# Side-chain replacements in a minibinder against an Enterococcus PTS EIIA protein

The target was a PTS EIIA type-2 domain-containing protein from Enterococcus, possibly represented here by a single domain. Its site combined a hydrophobic patch, formed by strands and helices, with a rim of largely polar loops.

Target sequence: MAQAKIISIGEMVATTTENILILFGKKATSVLKDYAVIQEFINEEAKIVPGMELKFGDQVYHVEKVGNAVEHNMHELSHVNISFNPIDEDKMISSMIYVKPYVFPKLSEGMMITYEE

Starting minibinder, 87 residues: RPMTKKDEKEFRKEILRLLKQARKELRAMYPDLYANKESEGYEDLLYDLKDFLYVFAPKVVSAIEEKTGVDIPEEFVEEVFEEFLKQ

Modelled complex:
């Protein structure tokens, strides 16, 4: 079970309606940081697999599909993109994970993100 | 509300600026792989950069729409993104 703390929430994160969340680690700067949530893992590195549970605080999601770039991005940069939309198989994005339910989470600084296999 | 010609000029400039800056920041996080076209990870990096821009560009557009109340046509966004990729 990997846990990350939300360190900051970019000022542009709340202004979008496409239900996609960009997560980066602490290396993200300037523009990337403005549009992303910065997470810092407190224990172990996350490995994301289909069927796993993902939590934002007490808000529970399940991973439906994992893009083939996600493992590398998570390892290198604590980076993943999360879609809270139904999967469009013709428009899959390799850096994306797809989760249910299709509801954008409430976010706050200090909130724990839990990646539970 | 419909996008005017003035909106179009402002939004094109702002979108391109943000896409260019985001690409620069991403490349800085992968300096060794980006610098060497023959590295095993180079093509993976190119796919990651392109995929990210497909995620990032809509968020930039959505933020502009929210702040201004302007409806930005999808074809305008595609045009600006294609322009960006040629640079």
């Amino acid at each position: 079970m990997a846990q990350a703390k939300i360190i900051s929430i970019g000022e542009m994160v709340a202004t979008t309606t496409e239900n996609i969340l960009i997560l980066f680690g602490k290396k993200a700067t300037s523009v990337l940081k403005d549009y992303a949530v910065i997470q810092e893992f407190i224990n172990e590195e996350a490995k994301i697999v289909p069927g796993m549970e993902l939590k934002f605080g007490d808000q529970v999601y399940h991973v439906e599909k994992v893009g083939n770039a996600v493992e590398h991005n998570m390892h290198e940069l604590s980076h993943v993109n999360i879609s809270f939309n139904p999967i469009d198989e013709d428009k899959m994005i390799s850096s994306m994970i797809y989760v249910k339910p299709y509801v954008f989470p409430k976010l706050s600084e200090g909130m724990m993100i839990t990646y539970e296999e | 509300r419909p996008m005017t010609k003035k909106d179009e000029k402002e939004f094109r400039k702002e979108i391109l600026r943000l896409l260019k800056q985001a690409r620069k920041e991403l490349r800085a996080m992968y300096p060794d792989l980006y610098a060497n076209k023959e590295s095993e990870g180079y093509e993976d990096l190119l796919y990651d950069l392109k995929d990210f821009l497909y995620v990032f560009a809509p968020k930039v557009v959505s933020a502009i729409e929210e702040k201004t109340g302007v409806d930005i046509p999808e074809e305008f966004v595609e045009e600006v993104f294609e322009e960006f990729l040629k640079q």

All structures and binding effects described here were predicted by computation, and none was measured experimentally.

Target Ile22, Phe24 and Leu32 formed the middle of the site, under binder Phe52. The binder's first helix lay against target Ser30, Val31 and Leu32, while its third ran from target Ile93 and Ser94 to the loop spanning Thr15 to Glu18. Each variant was made from, and compared with, the baseline, meaning the best design up to that point.

## Asp51Val/Phe52Ala

Asp51Val/Phe52Ala was predicted to impair binding and was set aside. Binder Phe52 had rested against target Ile22, Phe24, Leu32 and His79, whereas alanine made no lasting contact. Valine at 51 touched target Ser95 but gave up the aspartate's hydrogen bonds to Ser94. Either the uncovered hydrophobic patch or the missing bonds could have been responsible.

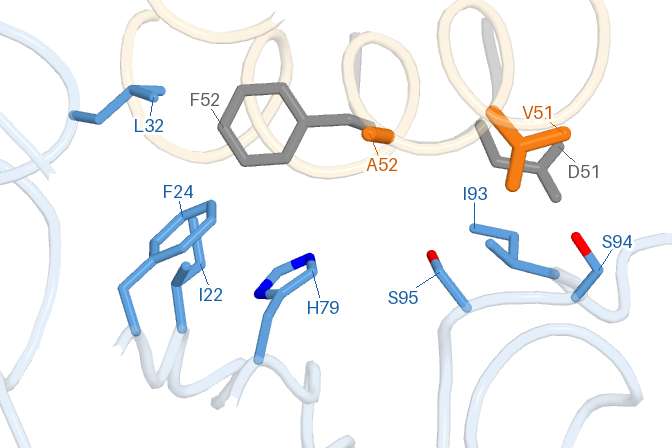
Asp51Val/Phe52Ala, with old side chains in gray, new ones in orange, and target residues including Ile22, Phe24, His79 and Ser94 in blue. Dashes in these pictures mark polar contacts in a single prediction; some don't hold up in repeat predictions, and the text doesn't count them.

## Phe52His/Val55Asp

With Phe52His/Val55Asp, the modelled interaction became far weaker. Histidine hydrogen-bonded to target His79 but left the hydrophobic patch, and aspartate lost the valine's contact with target Ile22 while bonding to Asn81 and Ser95. Polar groups must shed water to enter an interface, and the new bonds probably repaid neither that cost nor the lost packing.

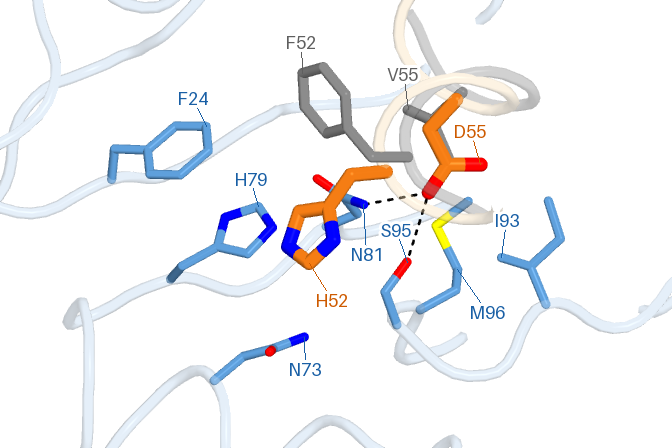
Phe52His/Val55Asp beside target His79, Asn81, Ile93 and Ser95.

## Met29Trp/Lys59Ser

Met29Trp/Lys59Ser weakened predicted binding. Tryptophan kept the methionine's contacts with target Phe24, Lys27 and Leu77 and added Ala28 and Leu32, but neighbouring binder Tyr30 lost its hydrogen bond to target Asn73. Serine lacked the lysine's salt bridge to target Glu18 and its hydrogen bonds to Thr16 and the Ile20 backbone. Excess bulk at 29 and insufficient reach at 59 were both plausible causes.

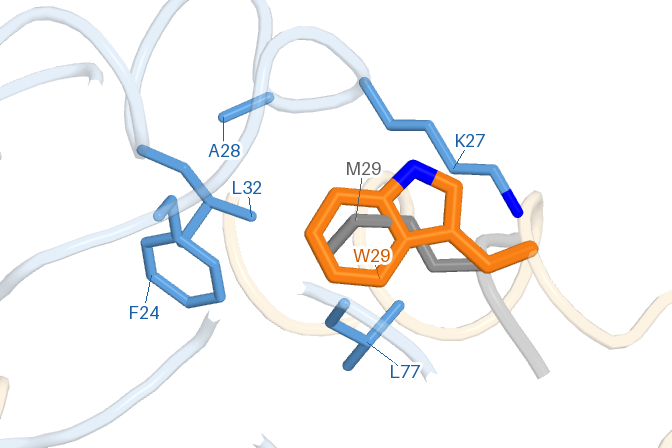
Met29Trp among target Phe24, Lys27, Ala28, Leu32 and Leu77.

## Tyr30Phe/Phe56Leu

Tyr30Phe/Phe56Leu left predicted binding about the same, so the baseline stood. Without its hydroxyl, the ring at 30 still lay against target Glu76 and Leu77 but could not bond to Asn73. Leucine at 56 retained target Tyr35 and lost Val31. Neither missing contact appeared essential.

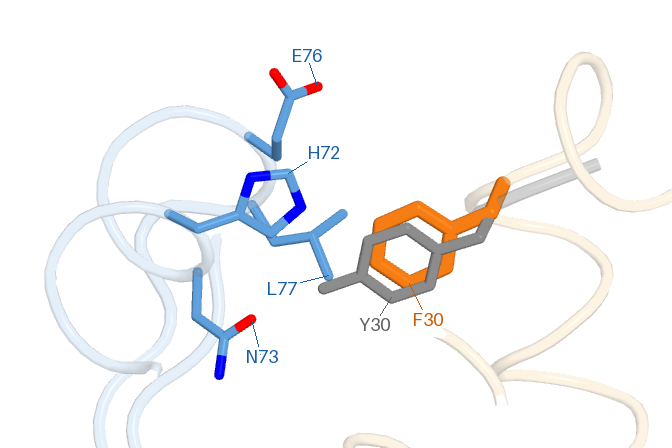
Tyr30Phe with target His72, Asn73, Glu76 and Leu77.

## Glu25Pro/Ser62Arg

Glu25Pro/Ser62Arg was predicted to impair binding severely, and the binder could no longer be placed reliably on the target. Binder Glu25 had hydrogen-bonded to target Ser30 and the backbone of Val31 and Leu32, and binder Ser62 to the backbone of target Thr17. Proline cannot make the glutamate's bonds and tends to disrupt helices, though the bulky arginine may also have contributed.

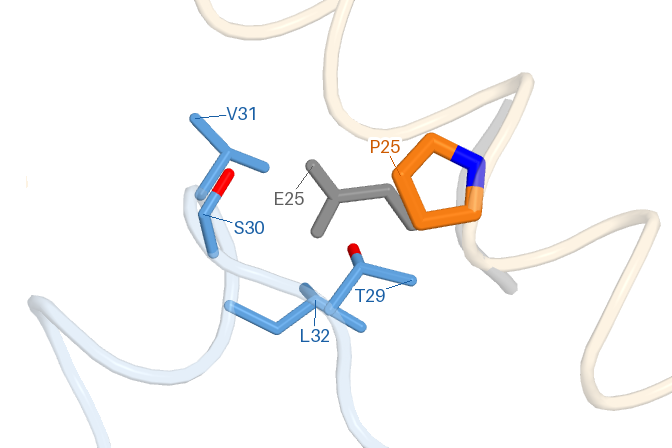
Glu25Pro and target Thr29, Ser30, Val31 and Leu32.

## Lys59Asn/Glu66Thr

The modelled interaction grew stronger with Lys59Asn/Glu66Thr, which became the baseline. Asparagine stayed against target Thr16 and Glu18 without the lysine's salt bridge or hydrogen bonds. Threonine kept the glutamate's contact with target Thr15 and added a hydrogen bond to its backbone, while binder Pro58 and Ser62 came against target Glu18. Shorter, neutral side chains may have let the helix settle better along this loop.

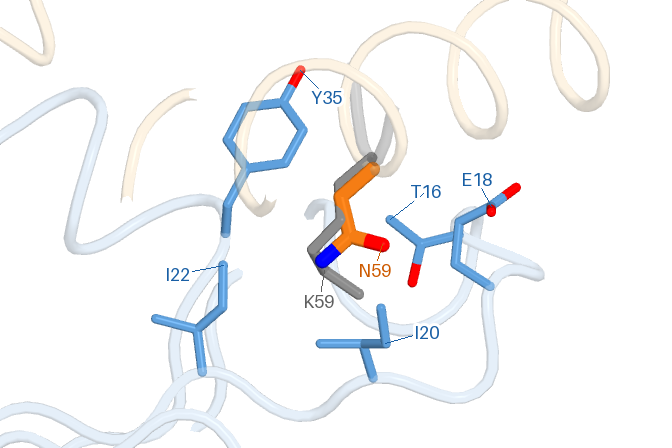
Lys59Asn near target Thr16, Glu18, Ile20 and Ile22.

## Met29Phe/Ser62His

Met29Phe/Ser62His was predicted to impair binding. Phenylalanine added target Leu32 to the methionine's contacts, and histidine preserved the serine's bond to the backbone of target Thr17. However, binder Tyr30 lost touch with target Glu76, as did binder Asn59 with target Glu18. The rings may have displaced their neighbours, as tryptophan at 29 might have done earlier.

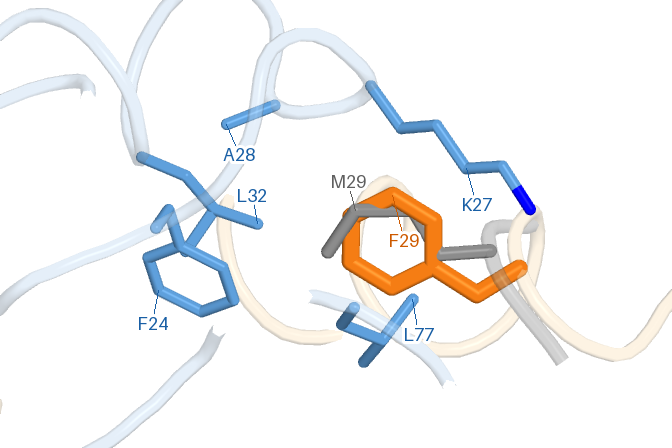
Met29Phe with target Phe24, Lys27, Ala28, Leu32 and Leu77.

## Leu26Gly/Asp48Leu

Leu26Gly/Asp48Leu made little difference to the modelled interaction and was not kept. Glycine gave up the leucine's packing against target Phe24 and only grazed Leu32. Position 48 remained at the margin, near target Ala69 and Ser94. Binder Asn59 gained a hydrogen bond to the backbone of target Ile20, which perhaps offset the loss.

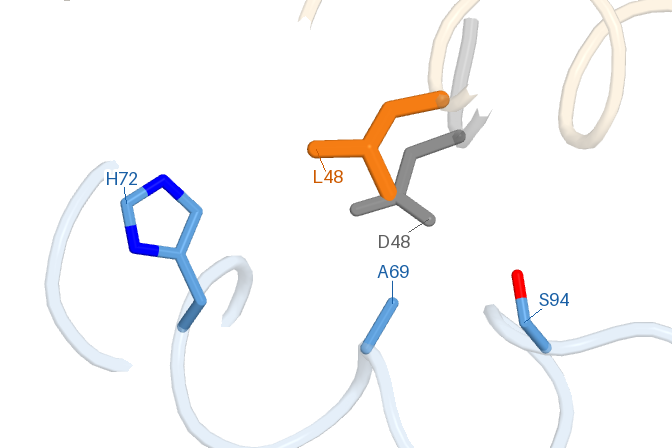
Asp48Leu near target Ala69, His72 and Ser94.

## Tyr30Gln/Ala63Ser

Tyr30Gln/Ala63Ser was predicted to improve binding, and both replacements were carried forward. Glutamine hydrogen-bonded to target His72 in place of Asn73 and still touched Leu77. Serine added a hydrogen bond to target Thr15, which alanine had only leaned against, and binder Asn59 bonded to the backbone of target Ile20. Neutral polar groups seemed to suit the rim, although the share due to each replacement was unresolved.

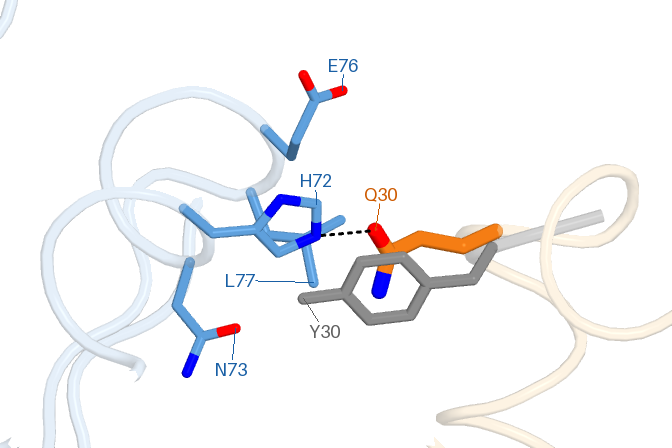
Tyr30Gln beside target His72, Asn73, Glu76 and Leu77.

## Pro58Gly/Asn59Gln

Pro58Gly/Asn59Gln strengthened the modelled interaction and entered the baseline. Glycine retained little of the proline's contact with target Glu18. Glutamine, longer than asparagine by a methylene, kept the backbone bond to target Ile20 and shifted its packing from Glu18 to Ile20. Binder Phe56 also reached target Leu32. The gain could have come from the longer reach, from removing a proline within a helix, or from both.

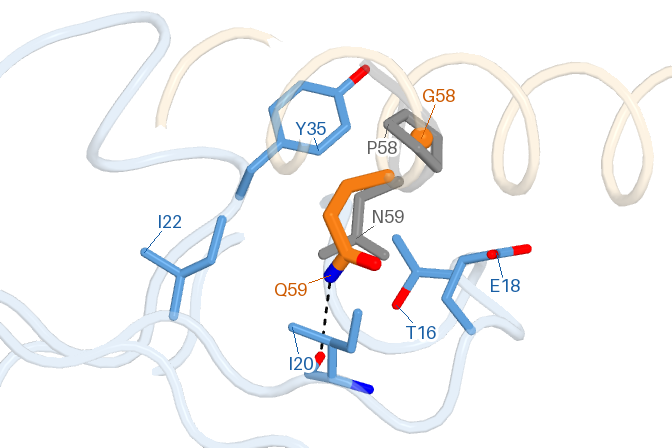
Pro58Gly/Asn59Gln alongside target Thr16, Glu18 and Ile20.

## Ala22Ile/Glu25Arg

Predicted binding fell sharply with Ala22Ile/Glu25Arg. Isoleucine added a contact with target Val31, which binder Leu18 and Gln21 both lost. Arginine still touched target Ser30 and Leu32 but made none of the glutamate's hydrogen bonds. Backbone NH groups at the start of a helix, where target Val31 and Leu32 sat, favor an acceptor, so a positively charged donor was probably mismatched. Crowding by isoleucine could not be excluded.

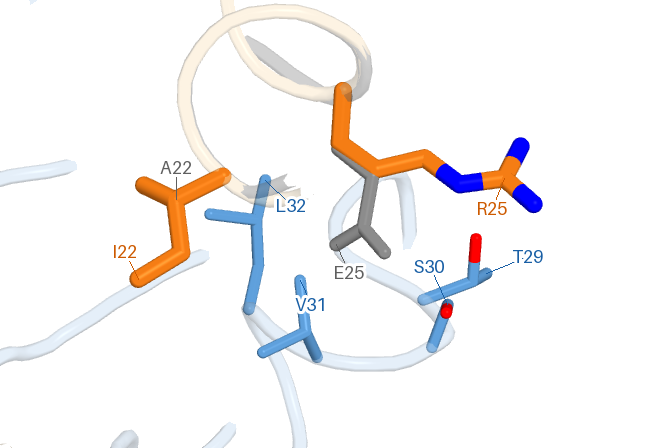
Ala22Ile/Glu25Arg with target Ser30, Val31 and Leu32.

## Phe52Met/Glu74Pro

After Phe52Met/Glu74Pro, the modelled interaction was essentially unchanged, and the baseline stayed. Methionine kept only target His79 among the ring's partners, and proline removed the fourth helix's salt bridge to target Lys91. Meanwhile binder Val55 reached target Ile22, and binder Asp48 bonded to target Asn73. These shifts may have compensated, and a sizeable nonpolar residue at 52 seemed tolerable without a ring.

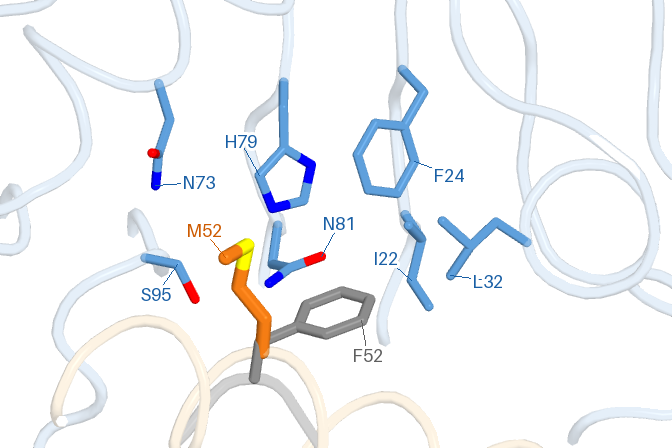
Phe52Met among target Ile22, Phe24, Leu32, His79 and Asn81.

## Asp51Glu/Lys67Leu

Asp51Glu/Lys67Leu had no clear effect on predicted binding and was not adopted. Glutamate reproduced the aspartate's packing against target Ile93 and its hydrogen bonds to Ser94, suggesting that either acid could serve. Leucine at 67 met target Thr15, which lysine had only brushed, without evident benefit.

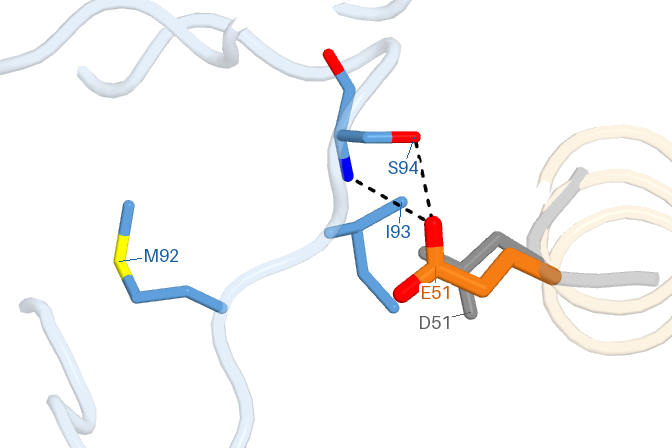
Asp51Glu beside target Met92, Ile93 and Ser94.

## Met29Asp/Ser62Arg

Met29Asp/Ser62Arg made the modelled interaction much weaker. Aspartate lost the methionine's contacts with target Phe24 and Ala28 and scarcely reached Lys27 or Leu77. Arginine formed a salt bridge with target Glu18 but lost the serine's bond to the Thr17 backbone. A short, charged group probably suited the nonpolar surface at 29 poorly, although arginine at 62 had now appeared in two large predicted losses and might have shared the blame.

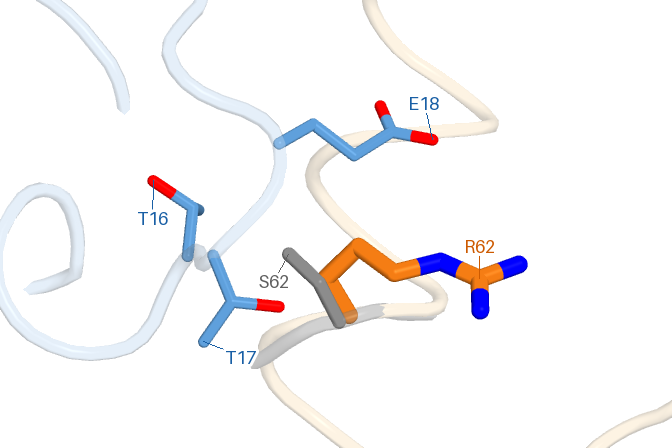
Ser62Arg next to target Thr16, Thr17 and Glu18.

## Phe52Tyr/Lys67Ile

Phe52Tyr/Lys67Ile was predicted to impair binding. Tyrosine touched the same target residues as phenylalanine, and isoleucine met target Thr15, so the direct contacts did not explain the result. Binder Ala22 and Phe56, however, both lost target Leu32. Since leucine at 67 had seemed harmless, the likelier cause was a hydroxyl entering the hydrophobic patch without a bonding partner on the target.

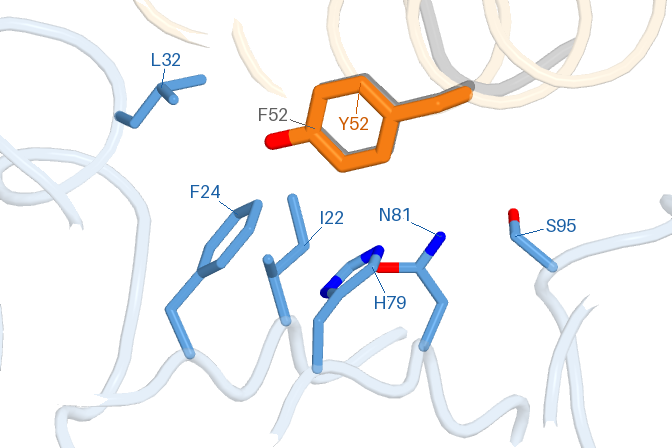
Phe52Tyr with target Ile22, Phe24, Leu32, His79 and Asn81.

## Phe56Ile/Gln59Leu

Predicted binding held roughly level with Phe56Ile/Gln59Leu, leaving the baseline in place. Isoleucine only skimmed target Ile22 and Leu32, whereas phenylalanine had covered Val31, Leu32 and Tyr35. Leucine at 59 lost the backbone bond to target Ile20 but lay against Thr16, Glu18 and Ile22. Its nonpolar packing may have balanced the losses.

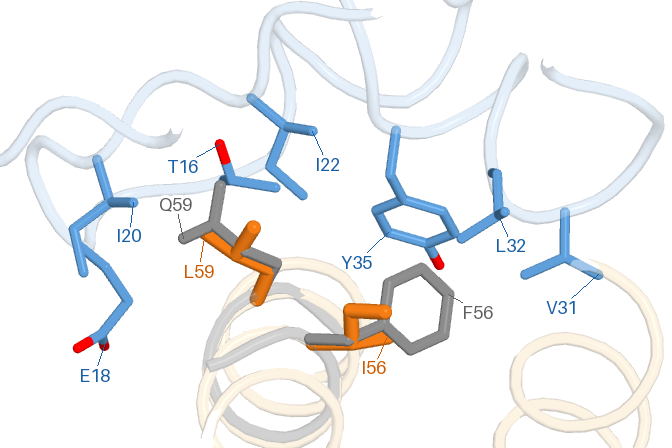
Phe56Ile/Gln59Leu near target Thr16, Ile20, Ile22, Leu32 and Tyr35.

## Glu25Gln/Asp48Val

The modelled interaction got weaker with Glu25Gln/Asp48Val. Glutamine kept the glutamate's hydrogen bonds to target Ser30, Val31 and Leu32, while valine exchanged the aspartate's bond to target Ser94 for contact with Ala69. Position 48 had accepted leucine in an earlier baseline, which pointed tentatively to the lost charge at 25: a carboxylate generally complements the start of a helix better than an amide does.

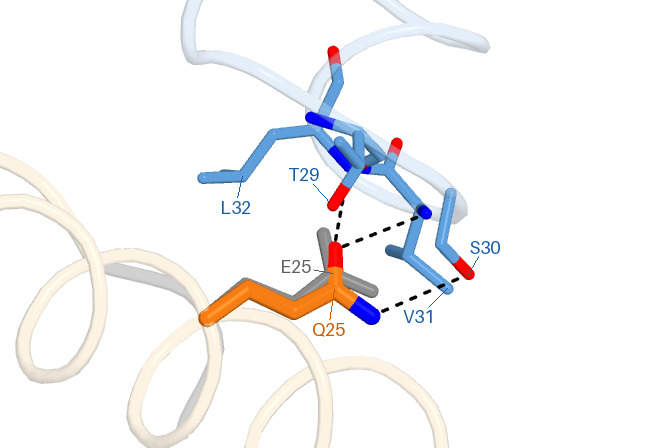
Glu25Gln beside target Thr29, Ser30, Val31 and Leu32.

## The resulting design and what the predictions favored

The best design was the baseline established by Pro58Gly/Asn59Gln. It differed from the starting design by Tyr30Gln/Pro58Gly/Lys59Gln/Ala63Ser/Glu66Thr and was predicted to bind far better, with a confidently modelled interface.

Final sequence: RPMTKKDEKEFRKEILRLLKQARKELRAMQPDLYANKESEGYEDLLYDLKDFLYVFAGQVVSSIETKTGVDIPEEFVEEVFEEFLKQ

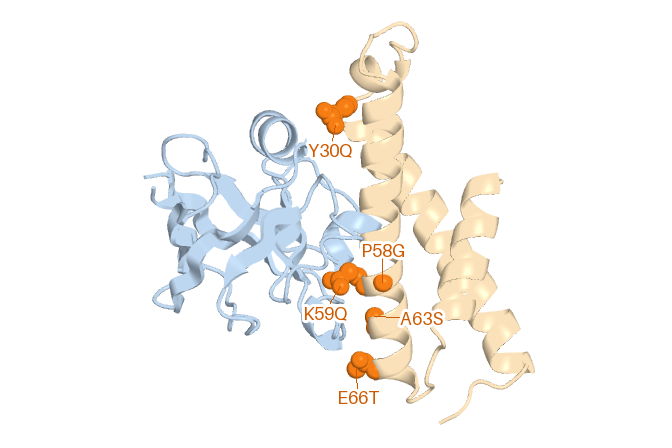
The whole final complex, with the target in pale blue, the binder in pale orange and side chains that differ from the start as orange spheres.

Because replacements came in pairs, preferences at single positions remained inferences. The interface appeared to rest chiefly on binder positions 25, 29 and 52. The predictions favored glutamate at 25, facing the backbone of target Val31 and Leu32; flexible, nonpolar methionine at 29, against target Phe24 and Leu77; and phenylalanine or methionine at 52. In support, they were consistent with valine at 55 and either acid at 51, next to target Ile93 and Ser94.

At the rim, they favored neutral hydrogen-bonding side chains: glutamine at binder 30 and 59, serine at 62 and 63, and threonine at 66, together with glycine in place of proline at 58. Position 59 also tolerated leucine, and salt bridges to target Glu18 and Lys91 seemed dispensable.

The choices to avoid in the binder, as far as the predictions showed, were proline, arginine or even glutamine at 25, aromatic or acidic residues at 29, small or polar residues at 52, an acid at 55, and bulky side chains at 62.